# Side-chain swaps in an antibody Fv against an Lrp/AsnC domain protein

The target is an Lrp/AsnC ligand binding domain-containing protein from Bacteroidota.

Target sequence (residues cited without a prefix): MENSFFCNIKLKQHDKKIGHRFVEDILNIDEVVECYHISGDYDFILKVYAKDMKHYQDFVFNKLGSVESIGSTQYFCNGRNKKYA

Starting Fv (heavy chain H: and light chain L:, each numbered sequentially): VH: QVQLQESGGDLVKPGGSLRLSCAASGFTFRKFDMNWVRQAPGKGLEWLSSINGFDGITNYADSVKGRFTISRDNAKNSLYLQMNSLRAEDTAVYYCARALWVPGKYYPPDYWGQGTLVTVSS VL: QSALTQPPSASGSPGQSVTISCTGTSSDIGDNDYVSWYQQHPGKAPKLMIYEVDTRFSGVPDRFSGSKSGNTASLTVSGLQAEDEADYFCSSILPNGRVVFGGGTKLTVL

Backbone model:
Amino acid sequence: MENSFFCNIKLKQHDKKIGHRFVEDILNIDEVVECYHISGDYDFILKVYAKDMKHYQDFVFNKLGSVESIGSTQYFCNGRNKKYA
Amino acid sequence: QVQLQESGGDLVKPGGSLRLSCAASGFTFRKFDMNWVRQAPGKGLEWLSSINGFDGITNYADSVKGRFTISRDNAKNSLYLQMNSLRAEDTAVYYCARALWVPGKYYPPDYWGQGTLVTVSS
Amino acid sequence: QSALTQPPSASGSPGQSVTISCTGTSSDIGDNDYVSWYQQHPGKAPKLMIYEVDTRFSGVPDRFSGSKSGNTASLTVSGLQAEDEADYFCSSILPNGRVVFGGGTKLTVL
């Protein structure tokens, strides 16, 4: 059973090279199932699957935290487990 | 390291068929666009086709549409090109190449294989 | 028959600068920022050098630079070195997602 988590990503600079580096790094992380370019206060939204909050926190610390192009992040859990009958 | 290896190039007669393969490693294959590009001997590059890893949507150059079919097997990290109704002008080195994909933005093919030669001759 | 027009050859001496042009339509170049440059040594696969007109790909020396004006994109190679002798292709990604290439320019280092 996996939960969906959404991560708002702000790059450390608005630069085509940094954006390209970010996308390449993110596409190679299995937990990241979708990556969307957006406008506004953040540059990207990631959809992430994790088994539970602890595994999501491990992903954030160990994998997302190693992506050097990220300036700041805001994490949003979908707030609930998926309903199963 | 990103690696792409084409195979299946051969000598075939006009009107024949051939299936090319491209084995990929060093990246999460299913998340990337894949492309076929060819180069006739002594000539320039010609893009042929692309296939998206997420939704499988394909695109083709007019020169090969209806004759060539791109496909992929994400479980095997493999890309394919089925070539039918081959003509002399299809003689070329065939490259596979990957590209980043994010909705709303295009990325060019960045890493290429070393190519496989297809010769179409009587 | 390429959609983009390049001179068939260019040359320069070591240490000099050479500029290679790539001309298309407004859809190919003028109103399109998805313009790339590839280097190809004999018997080798193409290598991406520049994308989005002027952005160097990873590992590409800063003596390679790109620009565009109107319907013409340009690749400039400064401080020419012997290993820069190669074929150079421009490329554009069209609004429909299809890719086009120029006919290529053979750069000779004298």
């Amino acid at each position: 059973m996996e939960n969906s988590f959404f991560c708002n990503i702000k790059l450390k600079q608005h630069d085509k090279k940094i954006g390209h580096r970010f996308v390449e790094d993110i596409l190679n992380i299995d937990e990241v199932v979708e990556c969307y370019h957006i406008s506004g206060d953040y540059d990207f939204i990631l959809k992430v699957y994790a088994k539970d909050m602890k595994h999501y926190q491990d992903f954030v610390f160990n994998k997302l935290g190693s992506v050097e192009s990220i300036g700041s992040t805001q994490y949003f859990c979908n707030g609930r487990n998926k309903k199963y009958a | 390291q990103v690696q792409l290896q084409e195979s299946g190039g051969d000598l075939v007669k006009p009107g024949g068929s051939l299936r090319l393969s491209c084995a990929a490693s060093g990246f999460t294959f299913r998340k990337f666009d894949m492309n076929w590009v060819r180069q006739a001997p002594g000539k320039g590059l010609e893009w042929l086709s692309s296939i998206n890893g997420f939704d499988g949507i394909t695109n083709y150059a007019d020169s090969v549409k209806g004759r060539f079919t791109i496909s992929r097997d994400n479980a095997k990290n493999s890309l394919y090109l089925q070539m039918n109704s081959l003509r002399a002008e299809d003689t070329a080195v065939y490259y596979c190449a990957r590209a980043l994909w994010v909705p709303g933005k295009y990325y060019p093919p960045d890493y290429w294989g070393q190519g496989t030669l297809v010769t179409v001759s009587s | 028959q390429s959609a983009l027009t390049q001179p068939p050859s260019a040359s320069g001496s070591p240490g000099q600068s050479v500029t290679i042009s790539c001309t298309g339509t407004s859809s190919d170049i003028g109103d399109n920022d998805y313009v790339s440059w590839y280097q190809q040594h004999p018997g080798k696969a193409p290598k991406l050098m520049i994308y989005e007109v002027d952005t160097r790909f990873s590992g590409v020396p800063d003596r390679f630079s790109g620009s565009k004006s109107g319907n013409t994109a340009s690749l400039t190679v400064s401080g020419l070195q012997a290993e820069d002798e190669a074929d150079y292709f421009c490329s554009s990604i069209l609004p429909n997602g299809r890719v086009v290439f120029g006919g290529g320019t053979k750069l000779t280092v004298l």

Every structure and effect reported here is a computational prediction, not a measurement.

## 1. H:D110Y/L:Y51T

The double swap H:D110Y/L:Y51T underperforms the starting design in silico and is dropped. Both original residues lie by target H20: H:D110 in CDR-H3 grazes it, and the framework residue L:Y51 rests against it. The variant cannot be placed reliably on the target, so its contacts are unknown. Disturbed packing around the histidine is a plausible cause, but neither swap can be blamed alone.

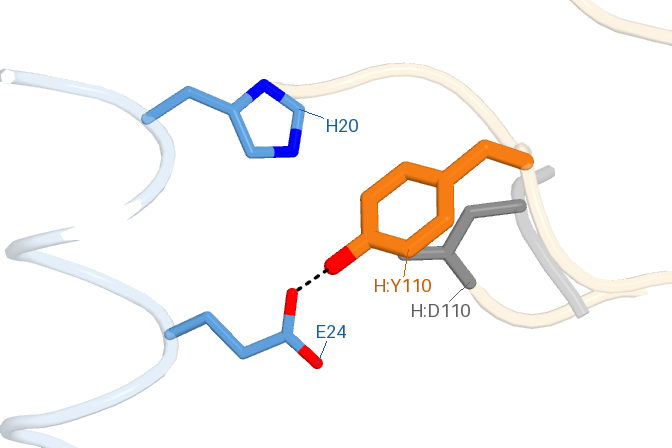
H:D110Y is shown near target H20 and E24, with the old side chain in gray, the new one in orange and the target's residues in blue. These views use one predicted model apiece and draw its polar contacts as dashes; the discussion ignores those that don't recur across predictions.

## 2. H:K31N

With H:K31N, the modelled interaction gets weaker, and the starting design remains the incumbent. The CDR-H1 lysine lies against target L27 and hydrogen-bonds to the backbone of L27, I29 and V32. Asparagine is shorter and uncharged, and may serve this site less well in the starting background, although no dependable structure of the variant is available to confirm it.

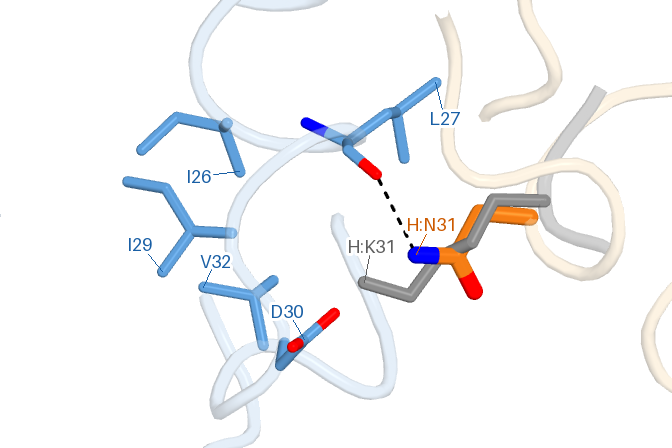
H:K31N is shown with target I26, L27, I29, D30 and V32.

## 3. H:R98L/L:R56T

Combined, H:R98L/L:R56T underperforms the incumbent in silico, so neither swap is kept. H:R98 in CDR-H3 forms a salt bridge with target E24, whereas L:R56 in CDR-L2 only brushes K17. The variant's placement is uncertain. Leucine cannot pair with a carboxylate, which makes the salt bridge the likelier loss, but this step does not separate the swaps.

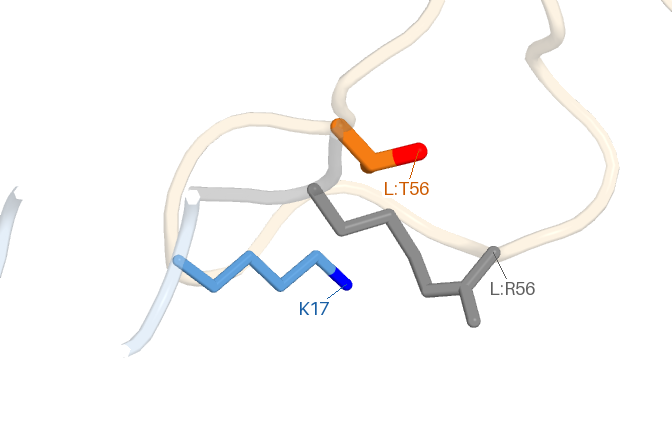
L:R56T is shown beside target K17.

## 4. H:Y107N

Swapping in H:Y107N weakens the modelled interaction, and the tyrosine stays. Its ring extends from CDR-H3 to cover H20 and V23 on a target helix. A small polar amide would probably cover this patch poorly, though the variant yields no trustworthy pose from which to judge.

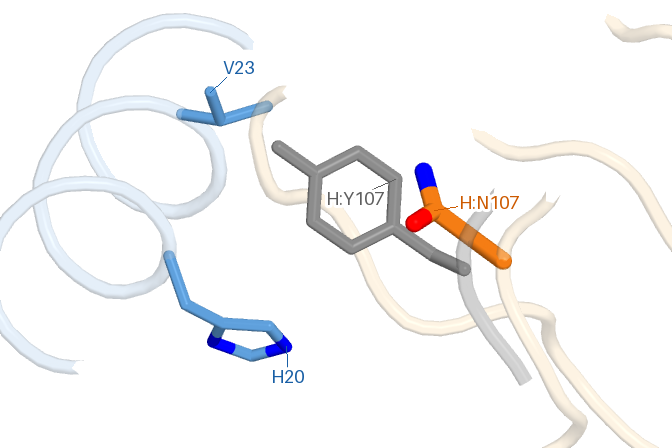
H:Y107N is laid onto the earlier design's pose, next to target H20 and V23.

## 5. H:R98F

The single swap H:R98F underperforms in silico and leaves the incumbent unchanged. How the variant sits on the target is unresolved, but phenylalanine has no charge with which to replace the salt bridge to E24. Both hydrophobic replacements of H:R98 thus appear in poorer designs, which suggests that the positive charge matters.

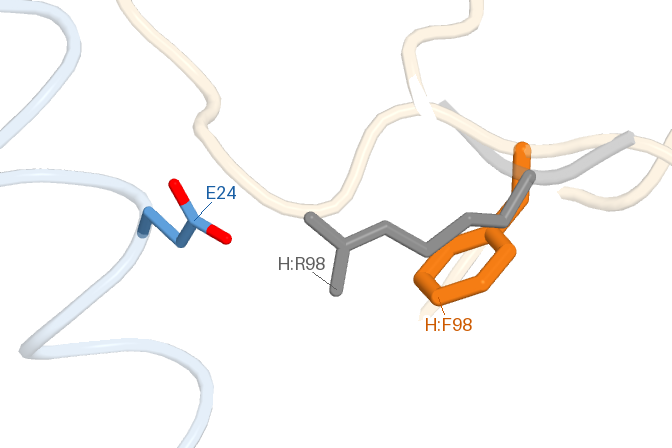
H:R98F is overlaid on the earlier design's pose, with target E24.

## 6. L:E52Q

After L:E52Q, the modelled interaction is essentially unchanged, and the swap is not carried forward. Glutamate and glutamine at this CDR-L2 position both lie against target K16 and hydrogen-bond to it through their own backbone. A main-chain bond needs no particular side-chain charge, which may explain why the neutral amide is tolerated.

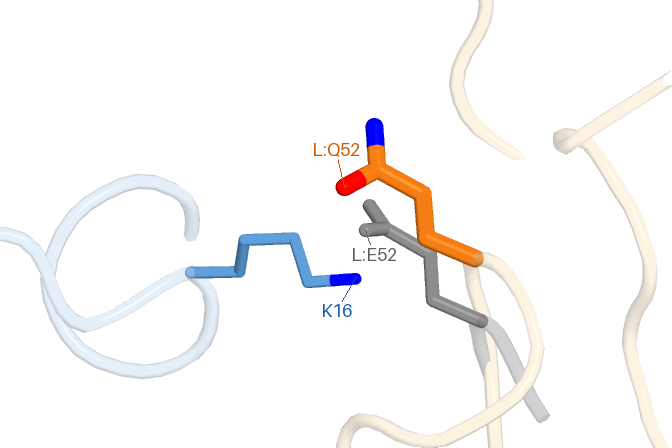
L:E52Q is shown beside target K16.

## 7. H:W101R

H:W101R outperforms the starting design in silico by a wide margin and becomes the incumbent. The CDR-H3 tryptophan makes only glancing contact with target L27, whereas the arginine forms a salt bridge with E34 on a target strand.

Elsewhere, H:V102 gains contact with F44, and H:D110 settles against H20 and hydrogen-bonds to it. The salt bridge from H:R30 to D30 is lost, as are the contacts of L:E52 with K16. The gain likely reflects an underused position acquiring a charged partner, perhaps helped by the accompanying adjustments.

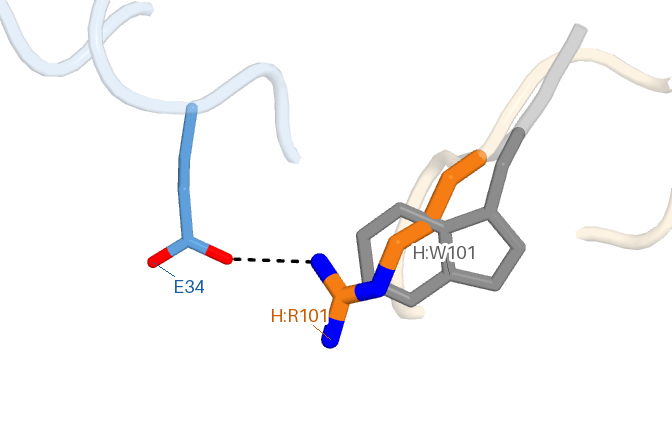
H:W101R is shown with target E34.

## 8. H:K31W/H:Y107F

The modelled interaction gets much weaker with H:K31W/H:Y107F, and both swaps are discarded. In the incumbent, H:K31 still bonds to the backbone of L27, I29 and V32, and H:Y107 leans on H20. No reliable pose emerges for the variant. A bulky indole seems ill suited to a site built on backbone hydrogen bonds, but removal of the tyrosine hydroxyl may also contribute.

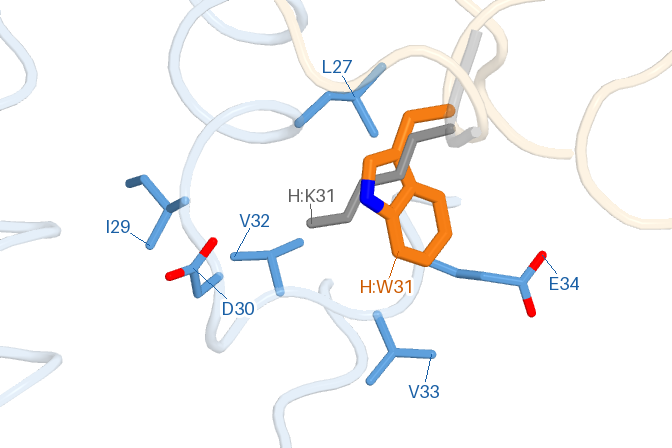
H:K31W is laid onto the earlier design's pose among target L27, I29, D30, V32, V33 and E34.

## 9. H:V102M

A variant carrying H:V102M heavily underperforms the incumbent in silico, so valine is retained. At this CDR-H3 position, valine nestles among target V23, Y36, H37 and F44. Methionine keeps these neighbours and adds C35.

However, target E34 loses both its salt bridge with H:R101 and its contact with H:F54 in CDR-H2. The bonds from CDR-H1 also rearrange, with H:R30 regaining its salt bridge to D30. The longer side chain may displace the surrounding loops at a cost that its extra contact does not repay.

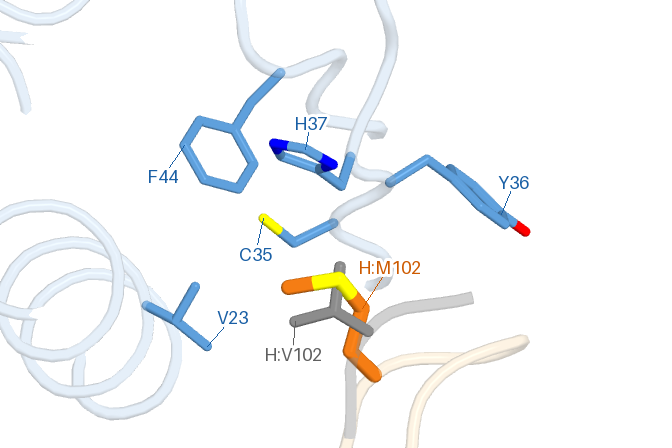
H:V102M is shown among target V23, C35, Y36, H37 and F44.

## 10. H:K31N/H:Y106R

With H:K31N/H:Y106R, the modelled interaction gets stronger, and both swaps join H:W101R in the incumbent. H:N31 still touches L27 and bonds to the backbone of L27 and V32, but no longer to I29. Nearby, H:T28 now rests on N28 and bonds to its backbone in place of the earlier hydrogen bond, and H:R30 bonds to the backbone of D30. H:D110 loses its hold on H20.

Neither tyrosine nor arginine at H:106 in CDR-H3 contacts the target consistently. Since H:K31N alone is unfavorable in step 2, the difference could stem from H:Y106R, from the H:R101 background or from both. The contacts do not settle this.

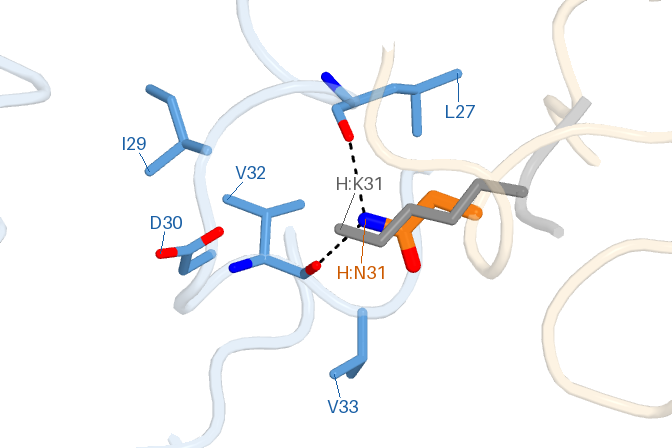
H:K31N is shown with target L27, I29, D30, V32 and V33.

## 11. H:R101T

H:R101T makes the modelled interaction far weaker and is rejected. The salt bridge to E34 disappears, and the short, neutral threonine merely skims L27 and C35. H:Y107 gains contact with V23, and H:D110 no longer sits close to the similarly charged E24, but these changes do not compensate. Together with step 7, this points to a preference for a long, positive side chain at H:101.

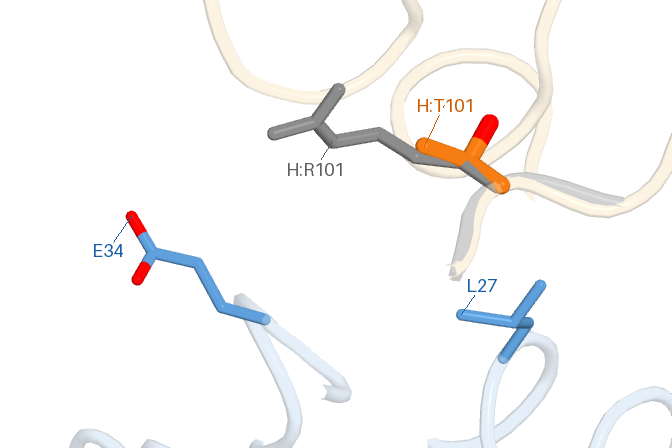
H:R101T is shown with target L27 and E34.

## 12. H:F32L/H:D110S

The pair H:F32L/H:D110S underperforms in silico, and the incumbent stands. H:F32 in CDR-H1 lies across target L27 and N28, while leucine scarcely reaches L27. Serine at H:110 removes the negative charge near E24 but makes no steady contact of its own. Lost aromatic packing may outweigh any relief from repulsion, although the two effects are not separated here.

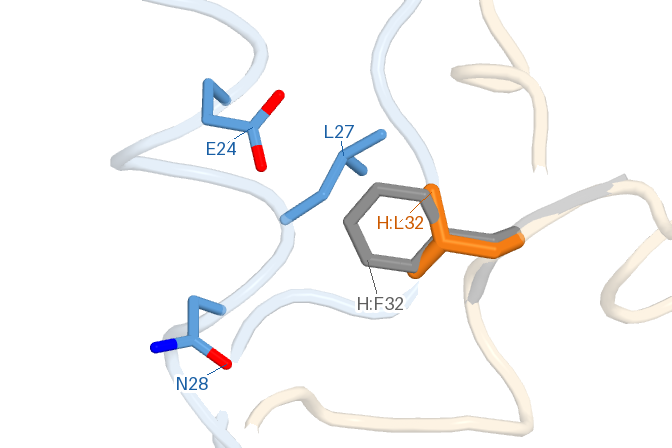
H:F32L is shown with target E24, L27 and N28.

## 13. H:P103Y

The H:P103Y variant outperforms the incumbent in silico and replaces it. Proline at this CDR-H3 position touches Y36 and shares a main-chain hydrogen bond with H37. Tyrosine preserves both, adds packing against E34 and extends the main-chain pairing to C35. H:F54 also gains contact with L27 and C35.

Unlike proline, tyrosine has a backbone NH to donate, which plausibly lets the loop pair more fully with the target strand. The design improves despite losing the hydrogen bonds from L:Y51 and L:T55 to K16 and the salt bridge from H:R101 to E34, so that bridge is apparently not essential in every background.

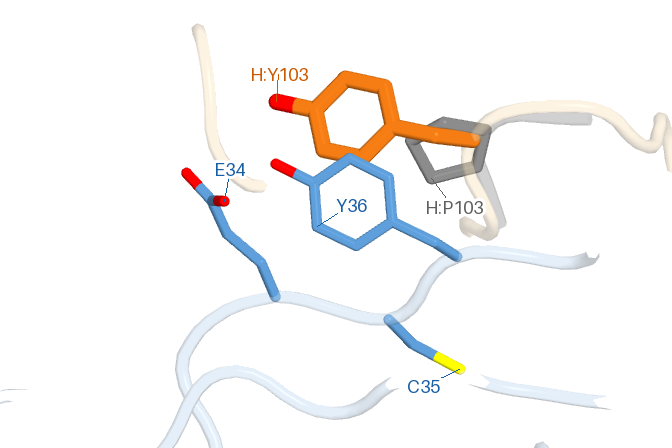
H:P103Y is shown beside target E34, C35 and Y36.

## 14. H:F32L

When H:F32L is made alone, the modelled interaction gets weaker, and phenylalanine is kept. Leucine maintains contact with L27 but not N28, and H:F54 loses touch with C35. This isolates a cost for the swap also made in step 12 and suggests that the broad ring spans this part of the helix better than a branched aliphatic chain.

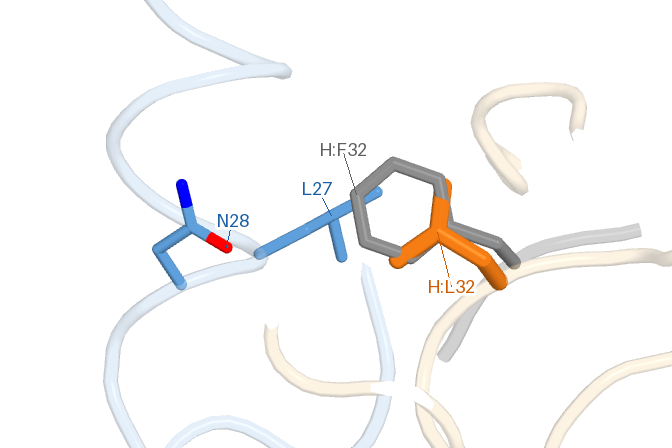
H:F32L is shown with target L27 and N28.

## 15. H:L100W/H:Y111R

H:L100W/H:Y111R, both in CDR-H3, sharply underperforms the incumbent in silico and is not adopted. Tryptophan meets the same target residues as leucine, namely H20, V23, E24 and L27. H:Y111 has a marginal contact with E24, and its replacement has no lasting target contact.

Although L:Y51 gains a hydrogen bond to H20, the salt bridge from H:R98 to E24 breaks, and H:F54 parts from L27 and C35. The larger ring may crowd a site that leucine already fills, but an effect of the new arginine cannot be excluded.

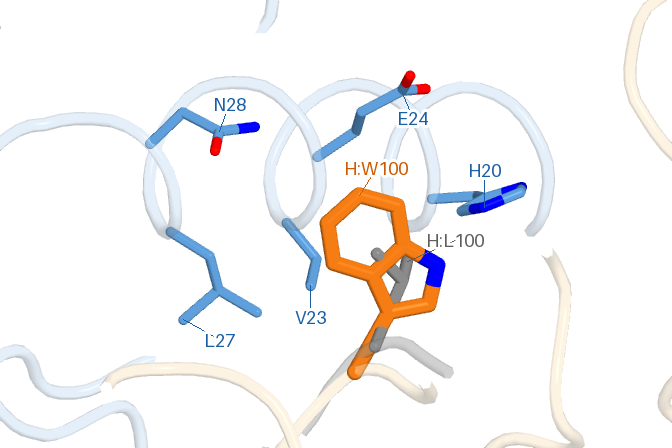
H:L100W is shown with target H20, V23, E24, L27 and N28.

## Final design and target preferences

The best design is the incumbent from step 13, which carries H:K31N/H:W101R/H:P103Y/H:Y106R with an unchanged light chain. It far outperforms the starting design in silico, and its interface is predicted with confidence.

Final sequence: VH: QVQLQESGGDLVKPGGSLRLSCAASGFTFRNFDMNWVRQAPGKGLEWLSSINGFDGITNYADSVKGRFTISRDNAKNSLYLQMNSLRAEDTAVYYCARALRVYGKRYPPDYWGQGTLVTVSS VL: QSALTQPPSASGSPGQSVTISCTGTSSDIGDNDYVSWYQQHPGKAPKLMIYEVDTRFSGVPDRFSGSKSGNTASLTVSGLQAEDEADYFCSSILPNGRVVFGGGTKLTVL

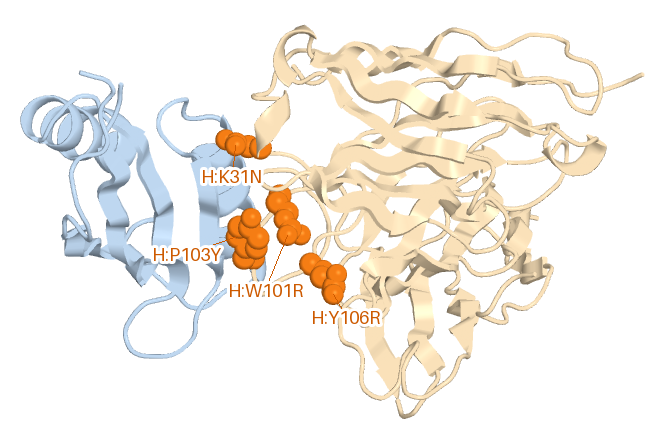
The whole final complex is shown with the target in pale blue, the binder in pale orange and the side chains that differ from the start as orange spheres.

Along the target helix, the predictions favor close nonpolar packing beside a complementary charge. H:L100 covers H20, V23, E24 and L27, the ring of H:Y107 covers H20 and V23, and the ring of H:F32 spans L27 and N28, while H:R98 pairs with E24. Just beyond the helix, H:31 appears to need a hydrogen-bond donor for the target backbone, either lysine or asparagine depending on the background. The light chain meets K16, K17 and H20, and the charge on L:E52 appears dispensable.

Along the target strand, the predictions favor a compact valine at H:102 and a tyrosine at H:103 that packs against E34 and Y36 while its backbone pairs with C35 and H37. Arginine is strongly preferred to tryptophan or threonine at H:101, even though its salt bridge is absent from the final model.

The changes to avoid, as modelled, are hydrophobic replacements of H:R98, smaller nonaromatic residues at H:32 or H:107, and a longer chain at H:102. Tryptophan at H:31 or H:100 is also suspect, though each is tested only alongside another swap.